Editing a nanobody against a Salmonella regulatory protein

The target was a regulatory protein from Salmonella enterica, or possibly one domain of it. Its site combined an extended strand near the N terminus with a largely hydrophobic helical surface.

Target sequence: MNLLQMDMNLLKVLYVLLETGSTGKTAQKLALSPSAVSHALMRLRDALHDPLFRREGNRQIPTPYAQALRDKLTPVFVSLNGGAVWR

Starting nanobody: DVQLVESGGGLVQPGGSLRLSCAASESTLGNYVMAWYRQGPGEQRELVAVIVDERLTAYADSVKGRFTISRDNAKNMVYLLMSNLRPEDTAVYYCNRGNLGPWGQGTQVTVSS

In silico complex, binder last:
Amino acid sequence: MNLLQMDMNLLKVLYVLLETGSTGKTAQKLALSPSAVSHALMRLRDALHDPLFRREGNRQIPTPYAQALRDKLTPVFVSLNGGAVWR
Amino acid sequence: DVQLVESGGGLVQPGGSLRLSCAASESTLGNYVMAWYRQGPGEQRELVAVIVDERLTAYADSVKGRFTISRDNAKNMVYLLMSNLRPEDTAVYYCNRGNLGPWGQGTQVTVSS
Repeated sequence: MNLLQMDMNLLKVLYVLLETGSTGKTAQKLALSPSAVSHALMRLRDALHDPLFRREGNRQIPTPYAQALRDKLTPVFVSLNGGAVWR
Repeated sequence: DVQLVESGGGLVQPGGSLRLSCAASESTLGNYVMAWYRQGPGEQRELVAVIVDERLTAYADSVKGRFTISRDNAKNMVYLLMSNLRPEDTAVYYCNRGNLGPWGQGTQVTVSS
């Protein structure tokens, strides 16, 4: 129906959070504050209409939808070690 | 292995529009994440736009609001509609299934006043 047009940086936050399972580690990897990562997650939840993660102690556990996105996004972002360049 | 052929590039004035096309030589683009990348002179290839599924797309800040990625699975095609083009959009544009399979030759876009 309607095509979501997301900022690439927001999608990148989602991918790194899926890889690390931690907002703190995600903030470190992307050179963002922890509050910026939390705010990005809020925006992602609203845009995608999915909780994406459930907090379990100090971990972020992906929903089934978020896990499926991880598999799709991995080829796109696999070489994003601090940059937008791929290998 | 799928071969991808980009087309639709050319020389345009600033503010102009182009639609790039990406055709697969064999069927099966349908379930892949598809993306457009570009590489300017002396630069590394950068991710410009991605279409994850039939409803989720994402764009680099430099092109958001000006570029639109879309696909037609029946024709096995992916498109990049570029509007309000700027000189800094000058590059060879490539499509790919994320960063997986072989890269095509690309299509040159030159934006010059």

Numbering runs sequentially along each chain, not by an antibody scheme, and residues belong to the nanobody unless marked as the target's. All structures and binding outcomes here are predictions, with no experimental measurement behind them.

In the starting model, CDR2 lay alongside the target's strand, pairing backbones with target Leu4, Met6 and Met8. CDR1 and CDR3 met the helix carrying target Lys72, Pro75 and Val76. Each variant was built on, and compared with, the best design so far, called the template.

The first variant made the edit D53G in CDR2, where Asp53 had only grazed target Lys72. It was expected to be a much weaker binder. No reliable bound arrangement emerged, so its contacts could not be read. Glycine may have removed an attraction to the positive lysine, loosened the loop, or both.

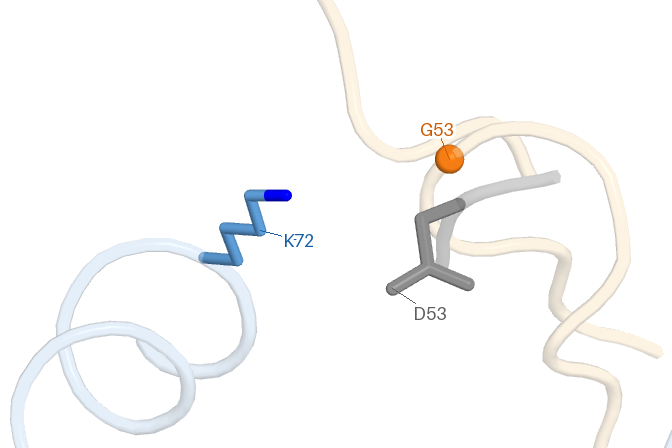
D53G laid onto the earlier design's pose near target Lys72, with the old side chain gray, the new one orange and target residues blue. These views use one predicted model apiece and draw its polar contacts as dashes; some don't hold up in repeat predictions, and the text doesn't count them.

Y32H changed a CDR1 tyrosine that had no consistent contact with the target. The edit was expected to help, and this variant became the template. His32 made no lasting contact either, so the interface offered no explanation for the gain.

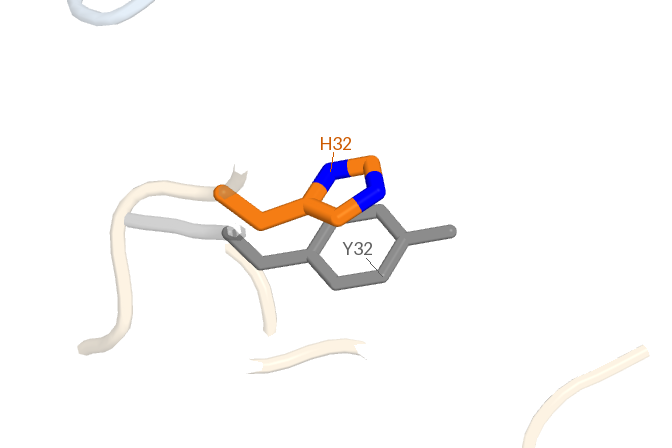
Y32H, with no target residue near enough to be drawn.

Y59F and N99P came together. Tyr59 in CDR2 had rested against target Gln5 and formed backbone hydrogen bonds with target Met6 and Met8. Asn99 in CDR3 had a backbone hydrogen bond to target Pro75 and touched target Ser79. A stronger binder was expected, and both edits entered the template. Phe59 kept the tyrosine's contacts, which had not needed the hydroxyl. Pro99 gave up the hydrogen bond and settled on target Val76 and Val78, while Leu100 shifted from target Pro75 to Val78. A stiffer, less polar loop plausibly suited these valines, though neither edit could be credited alone.

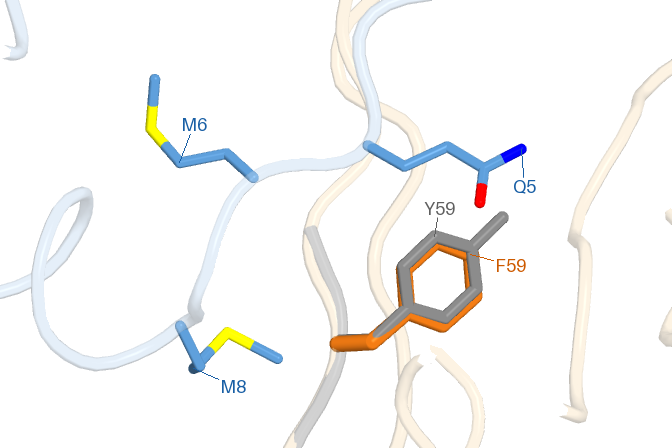
Y59F beside target Gln5, Met6 and Met8.

G98P replaced a CDR3 glycine that lightly brushed target Pro75 and Val76. Expected binding was about the same, so the template stayed. Pro98 packed against both residues, and contacts appeared elsewhere, but Pro99 lost target Val76 and Leu100 lost target Val78. The gains and losses may have cancelled.

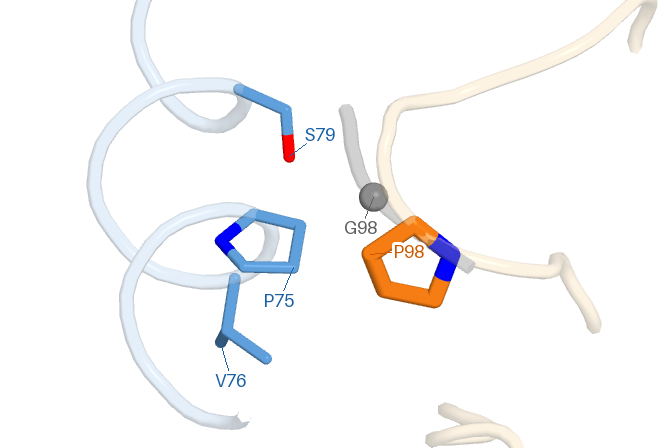
G98P with target Pro75, Val76 and Ser79.

The next variant combined T57Q and G98E. Thr57 had paired its backbone with target Leu4 and Met6 and also hydrogen-bonded to the Leu4 backbone through its side chain; Gly98 had skimmed target Pro75 and Val76. Together the edits were expected to hurt. Gln57 hardly reached target Met6, and Arg55 lost its backbone bond to target Leu4. Glu98 packed on target Pro75 and Val76 and hydrogen-bonded to target Ser79. The frayed strand pairing was a likely cost, although the glutamate may have contributed.

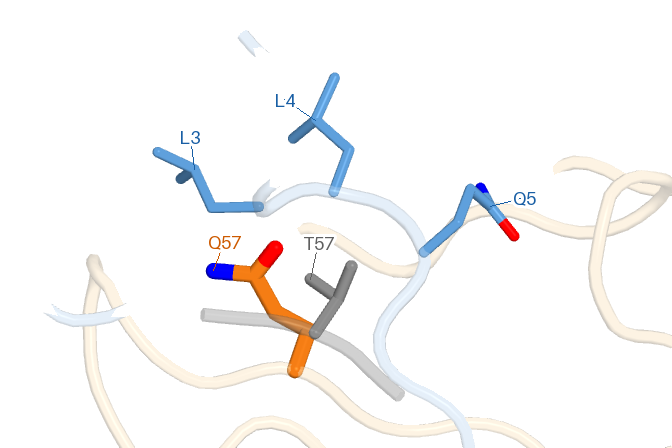
T57Q beside target Leu3, Leu4 and Gln5.

R97Y and L100I both altered CDR3, where Arg97 had sat at the fringe of target Pro75 and Val76 and Leu100 had leaned on target Val78. This variant was expected to bind far more weakly. Tyr97 found no stable contact, and Ile100 lay on target Pro75 instead. Isoleucine branches closer to the backbone than leucine and may have fitted poorly at target Val78, but its effect could not be separated from the tyrosine's.

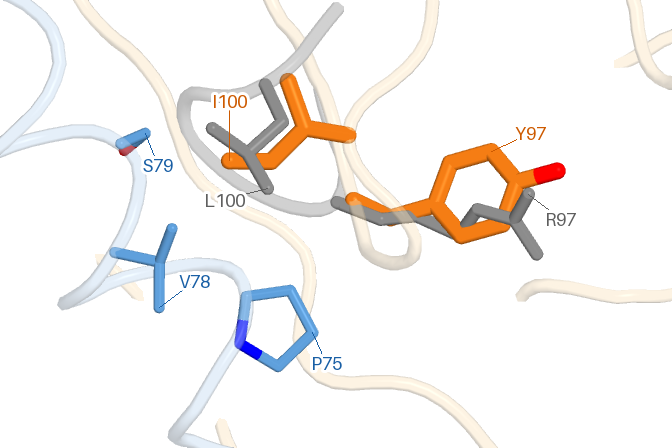
L100I and R97Y, with the old binder laid onto the new pose, near target Pro75, Val78 and Ser79.

R97L was paired with G98V, replacing neighbors that each had only a faint hold on target Pro75 and Val76. The pair was expected to hurt considerably. Leu97 made no regular contact. Val98 packed on both target residues, but Val33 and Pro99 lost target Val76, and Leu56 lost target Leu4. The new packing may have come at the price of displacing established contacts.

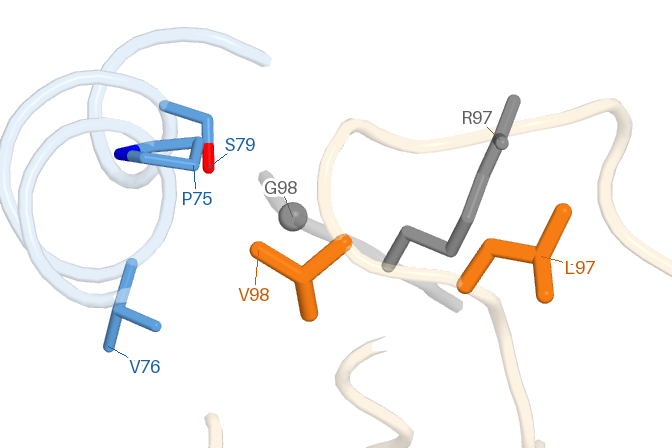
G98V and R97L near target Pro75, Val76 and Ser79.

T57I changed only the threonine that hydrogen-bonded to the target's strand at Leu4 and Met6. A weaker binder was expected. Ile57 preserved the backbone pairing and packed on target Gln5, but the side-chain bond to the backbone of target Leu4 was gone. Both amino acids are beta-branched and suit strands, so the missing hydroxyl was the likely reason.

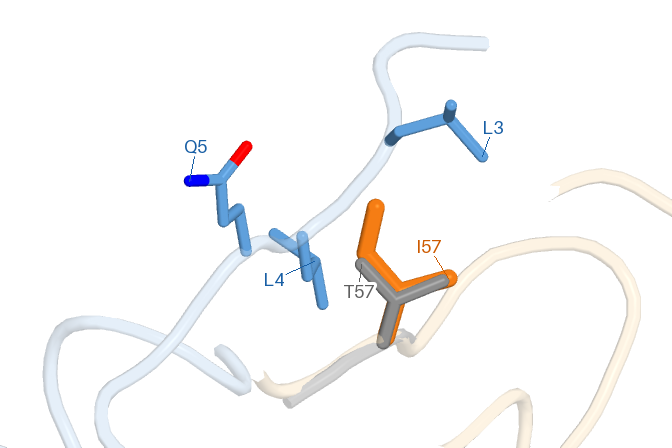
T57I beside target Leu3, Leu4 and Gln5.

G98D put an acidic residue where glycine had just reached target Pro75 and Val76. This edit was expected to hurt. Asp98 merely grazed target Pro75, and new packing by Pro99 on target Ser79 and Leu47 on target Leu80 did not compensate. A charge without a partner was probably unwelcome beside this nonpolar patch.

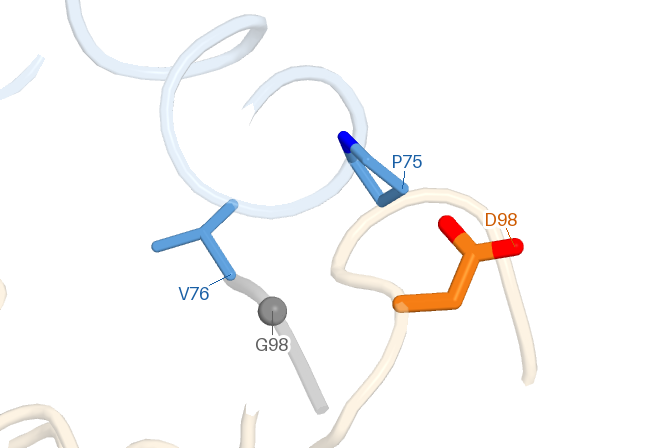
G98D with target Pro75 and Val76.

V52L and A58P were made together in CDR2. Val52 had loosely bordered target Leu11, Leu69, Lys72 and Leu73, while Ala58 had nestled against target Met6, Met8 and Leu11. The variant was expected to be a much weaker binder. Leu52 packed on target Leu73 and Pro58 kept the alanine's partners, but Thr57 lost its backbone bond to target Met6. Proline restricts the backbone and may have distorted the paired strand, though the larger leucine could also have been responsible.

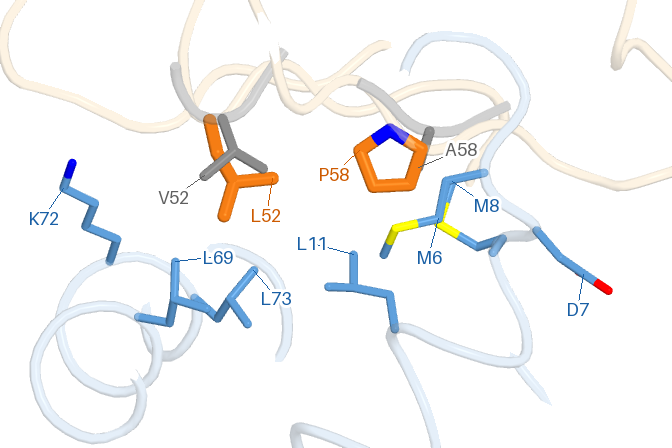
A58P and V52L among target Met6, Met8, Leu11, Leu69, Lys72 and Leu73.

Another variant joined V33P in CDR1 with G101E in CDR3. Val33 had packed on target Lys72 and Val76, whereas Gly101 had no persistent contact. The combination was expected to help and was carried into the template. Pro33 retained target Lys72, and Glu101 stayed clear of the target. Val50 now packed on target Val76 and Val52 on target Leu73, while Leu47 lost target Trp86. The proline may have let CDR2 sit closer to the helix, but an indirect benefit from the glutamate remained possible.

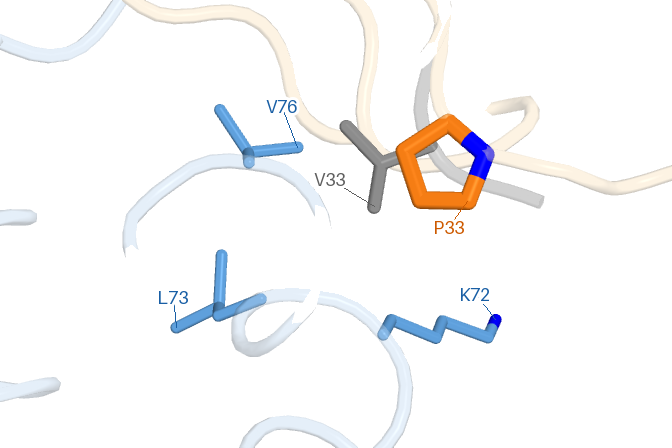
V33P with target Lys72, Leu73 and Val76.

R55V came with G98A. Arg55 had lain against target Met1 and formed a backbone bond with target Leu4; Gly98 still brushed target Pro75 and Val76. These edits were expected to hurt badly. Val55 kept the backbone bond but lost target Met1. Ala98 packed on target Pro75 and Val76, and Pro99 lost its contact with that valine. Either the shorter side chain at 55 or a disturbed CDR3 might have been responsible.

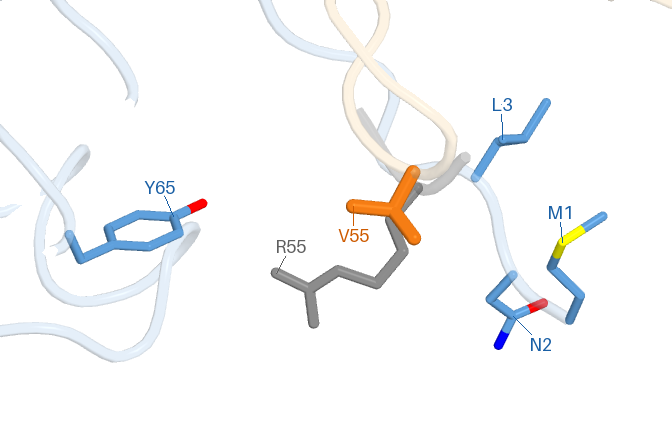
R55V near target Met1, Asn2, Leu3 and Tyr65.

H32Y and R55Y introduced tyrosines in place of His32, which by now packed on target Pro75, and Arg55, with its contacts to target Met1 and Leu4. Little change in binding was expected, and the template stood. Tyr32 kept the proline contact, while Tyr55 kept the backbone bond without touching target Met1. Apparently the retained contacts were enough.

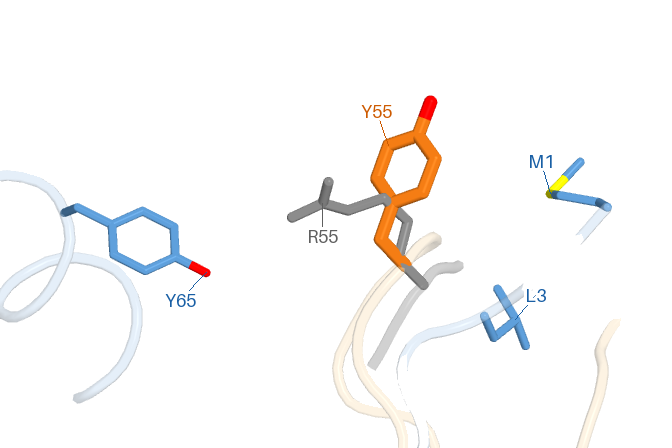
R55Y near target Met1, Leu3 and Tyr65.

R55Y was then made alone, again replacing the arginine that touched target Met1 and bonded to target Leu4. It was expected neither to help nor to hurt appreciably. Only the backbone bond remained, suggesting that the positive charge and the methionine contact were dispensable. Losing that contact was therefore a poor explanation for the R55V and G98A result.

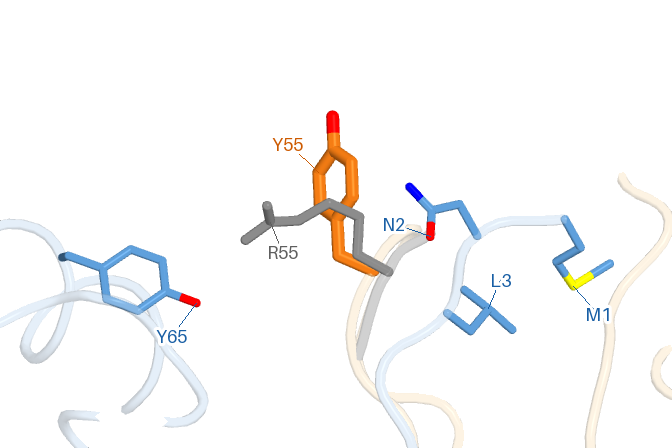
R55Y with target Met1, Asn2, Leu3 and Tyr65.

R97I exchanged the arginine on the edge of target Pro75 and Val76 for a branched hydrophobic residue. The variant was expected to bind about as well as the template and was not adopted. Ile97 made the same glancing contacts. Arginine thus seemed inessential here, so its removal alone was unlikely to explain the earlier paired variants.

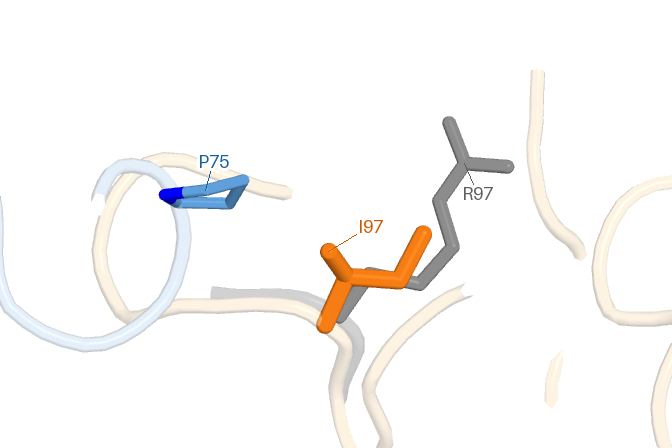
R97I near target Pro75.

L100F enlarged the side chain resting on target Val78. The result was expected to be a weaker binder. Phe100 still packed on that valine, so the contacts did not explain the decline; perhaps a flat ring matched the surface less well.

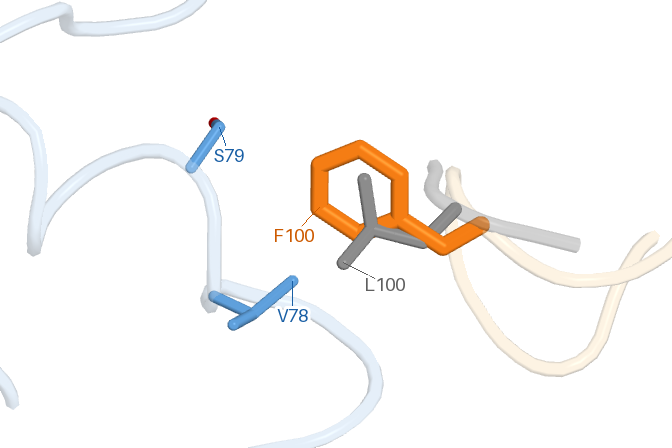
L100F with target Val78 and Ser79.

H32Y by itself restored the original tyrosine where histidine lay against target Pro75. It was expected to make little difference, and His32 stayed. Tyr32 packed on the same proline, while Ala58 lost target Leu11. Histidine's earlier advantage apparently depended on the surrounding sequence.

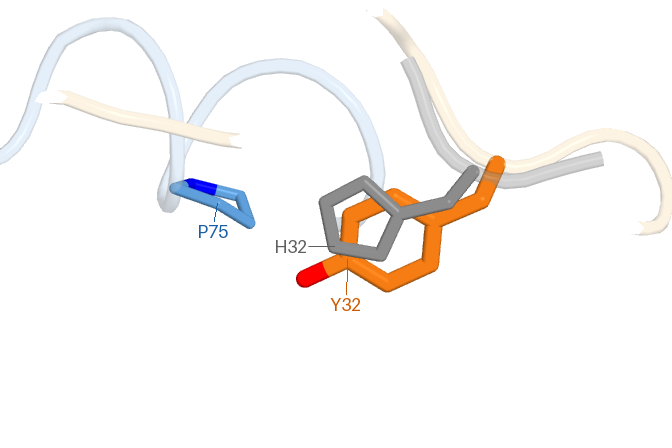
H32Y beside target Pro75.

L56F and L100M replaced Leu56, which packed among target Leu4, Met6 and Leu48, and Leu100, which sat on target Val78. A far weaker binder was expected. Phe56 kept target Leu4 and Leu48 and reached target Leu11 and Leu69, but lost target Met6. Met100 stayed on the valine, and Arg55 gained a hydrogen bond to target Tyr65. The ring may have been too bulky for its pocket, or methionine too flexible; the pairing left this unresolved.

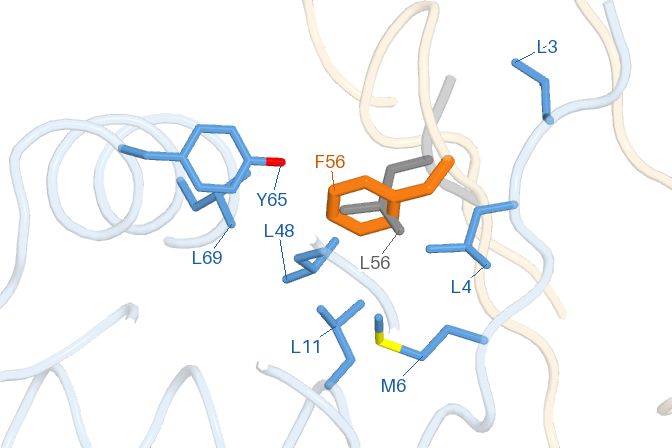
L56F among target Leu4, Met6, Leu11, Leu48, Tyr65 and Leu69.

The best design overall carried Y32H, V33P, Y59F, N99P and G101E. It was expected to be a much stronger binder than the starting nanobody, and its interface was modelled with confidence.

Final nanobody: DVQLVESGGGLVQPGGSLRLSCAASESTLGNHPMAWYRQGPGEQRELVAVIVDERLTAFADSVKGRFTISRDNAKNMVYLLMSNLRPEDTAVYYCNRGPLEPWGQGTQVTVSS

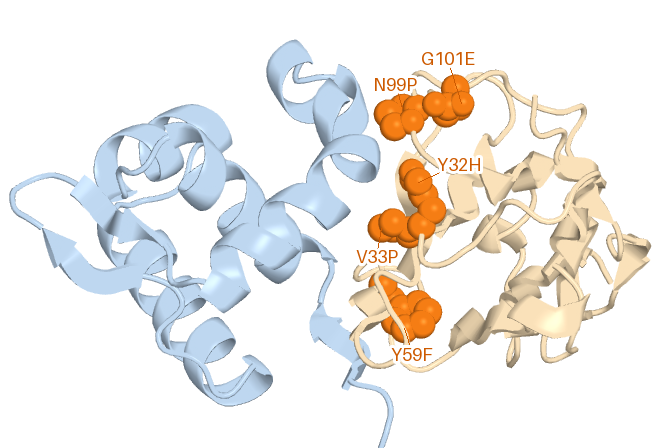
The whole final complex, with the target pale blue, the binder pale orange and side chains that differ from the start as orange spheres.

Against this target, the predictions favored an intact CDR2 strand, with positions 55, 57 and 59 pairing along the backbone of target Leu4, Met6 and Met8. Position 57 did best with threonine and its hydroxyl, whereas 55 accepted arginine or tyrosine and 59 carried either aromatic residue tried. Leu56 and Ala58 supplied compact hydrophobic packing beside the strand, and Leu47 and Val50 covered target Met8.

Along the helix, the predictions favored Asp53, which formed a salt bridge with target Lys72 in the final model, and modest nonpolar side chains: Pro33 on target Lys72, Val52 on target Lys72 and Leu73, Pro99 on target Val76, and Leu100 on target Val78. Either ring tried at 32 could rest on target Pro75, and nothing tried at 98 improved on glycine.

The clearest edits to avoid were glycine at 53, isoleucine at 57, aspartate at 98 and phenylalanine at 100. Proline at 58 and phenylalanine at 56 were suspect, but appeared only alongside other edits. Added contacts often brought no predicted gain, especially when the strand pairing or existing helix packing was disturbed.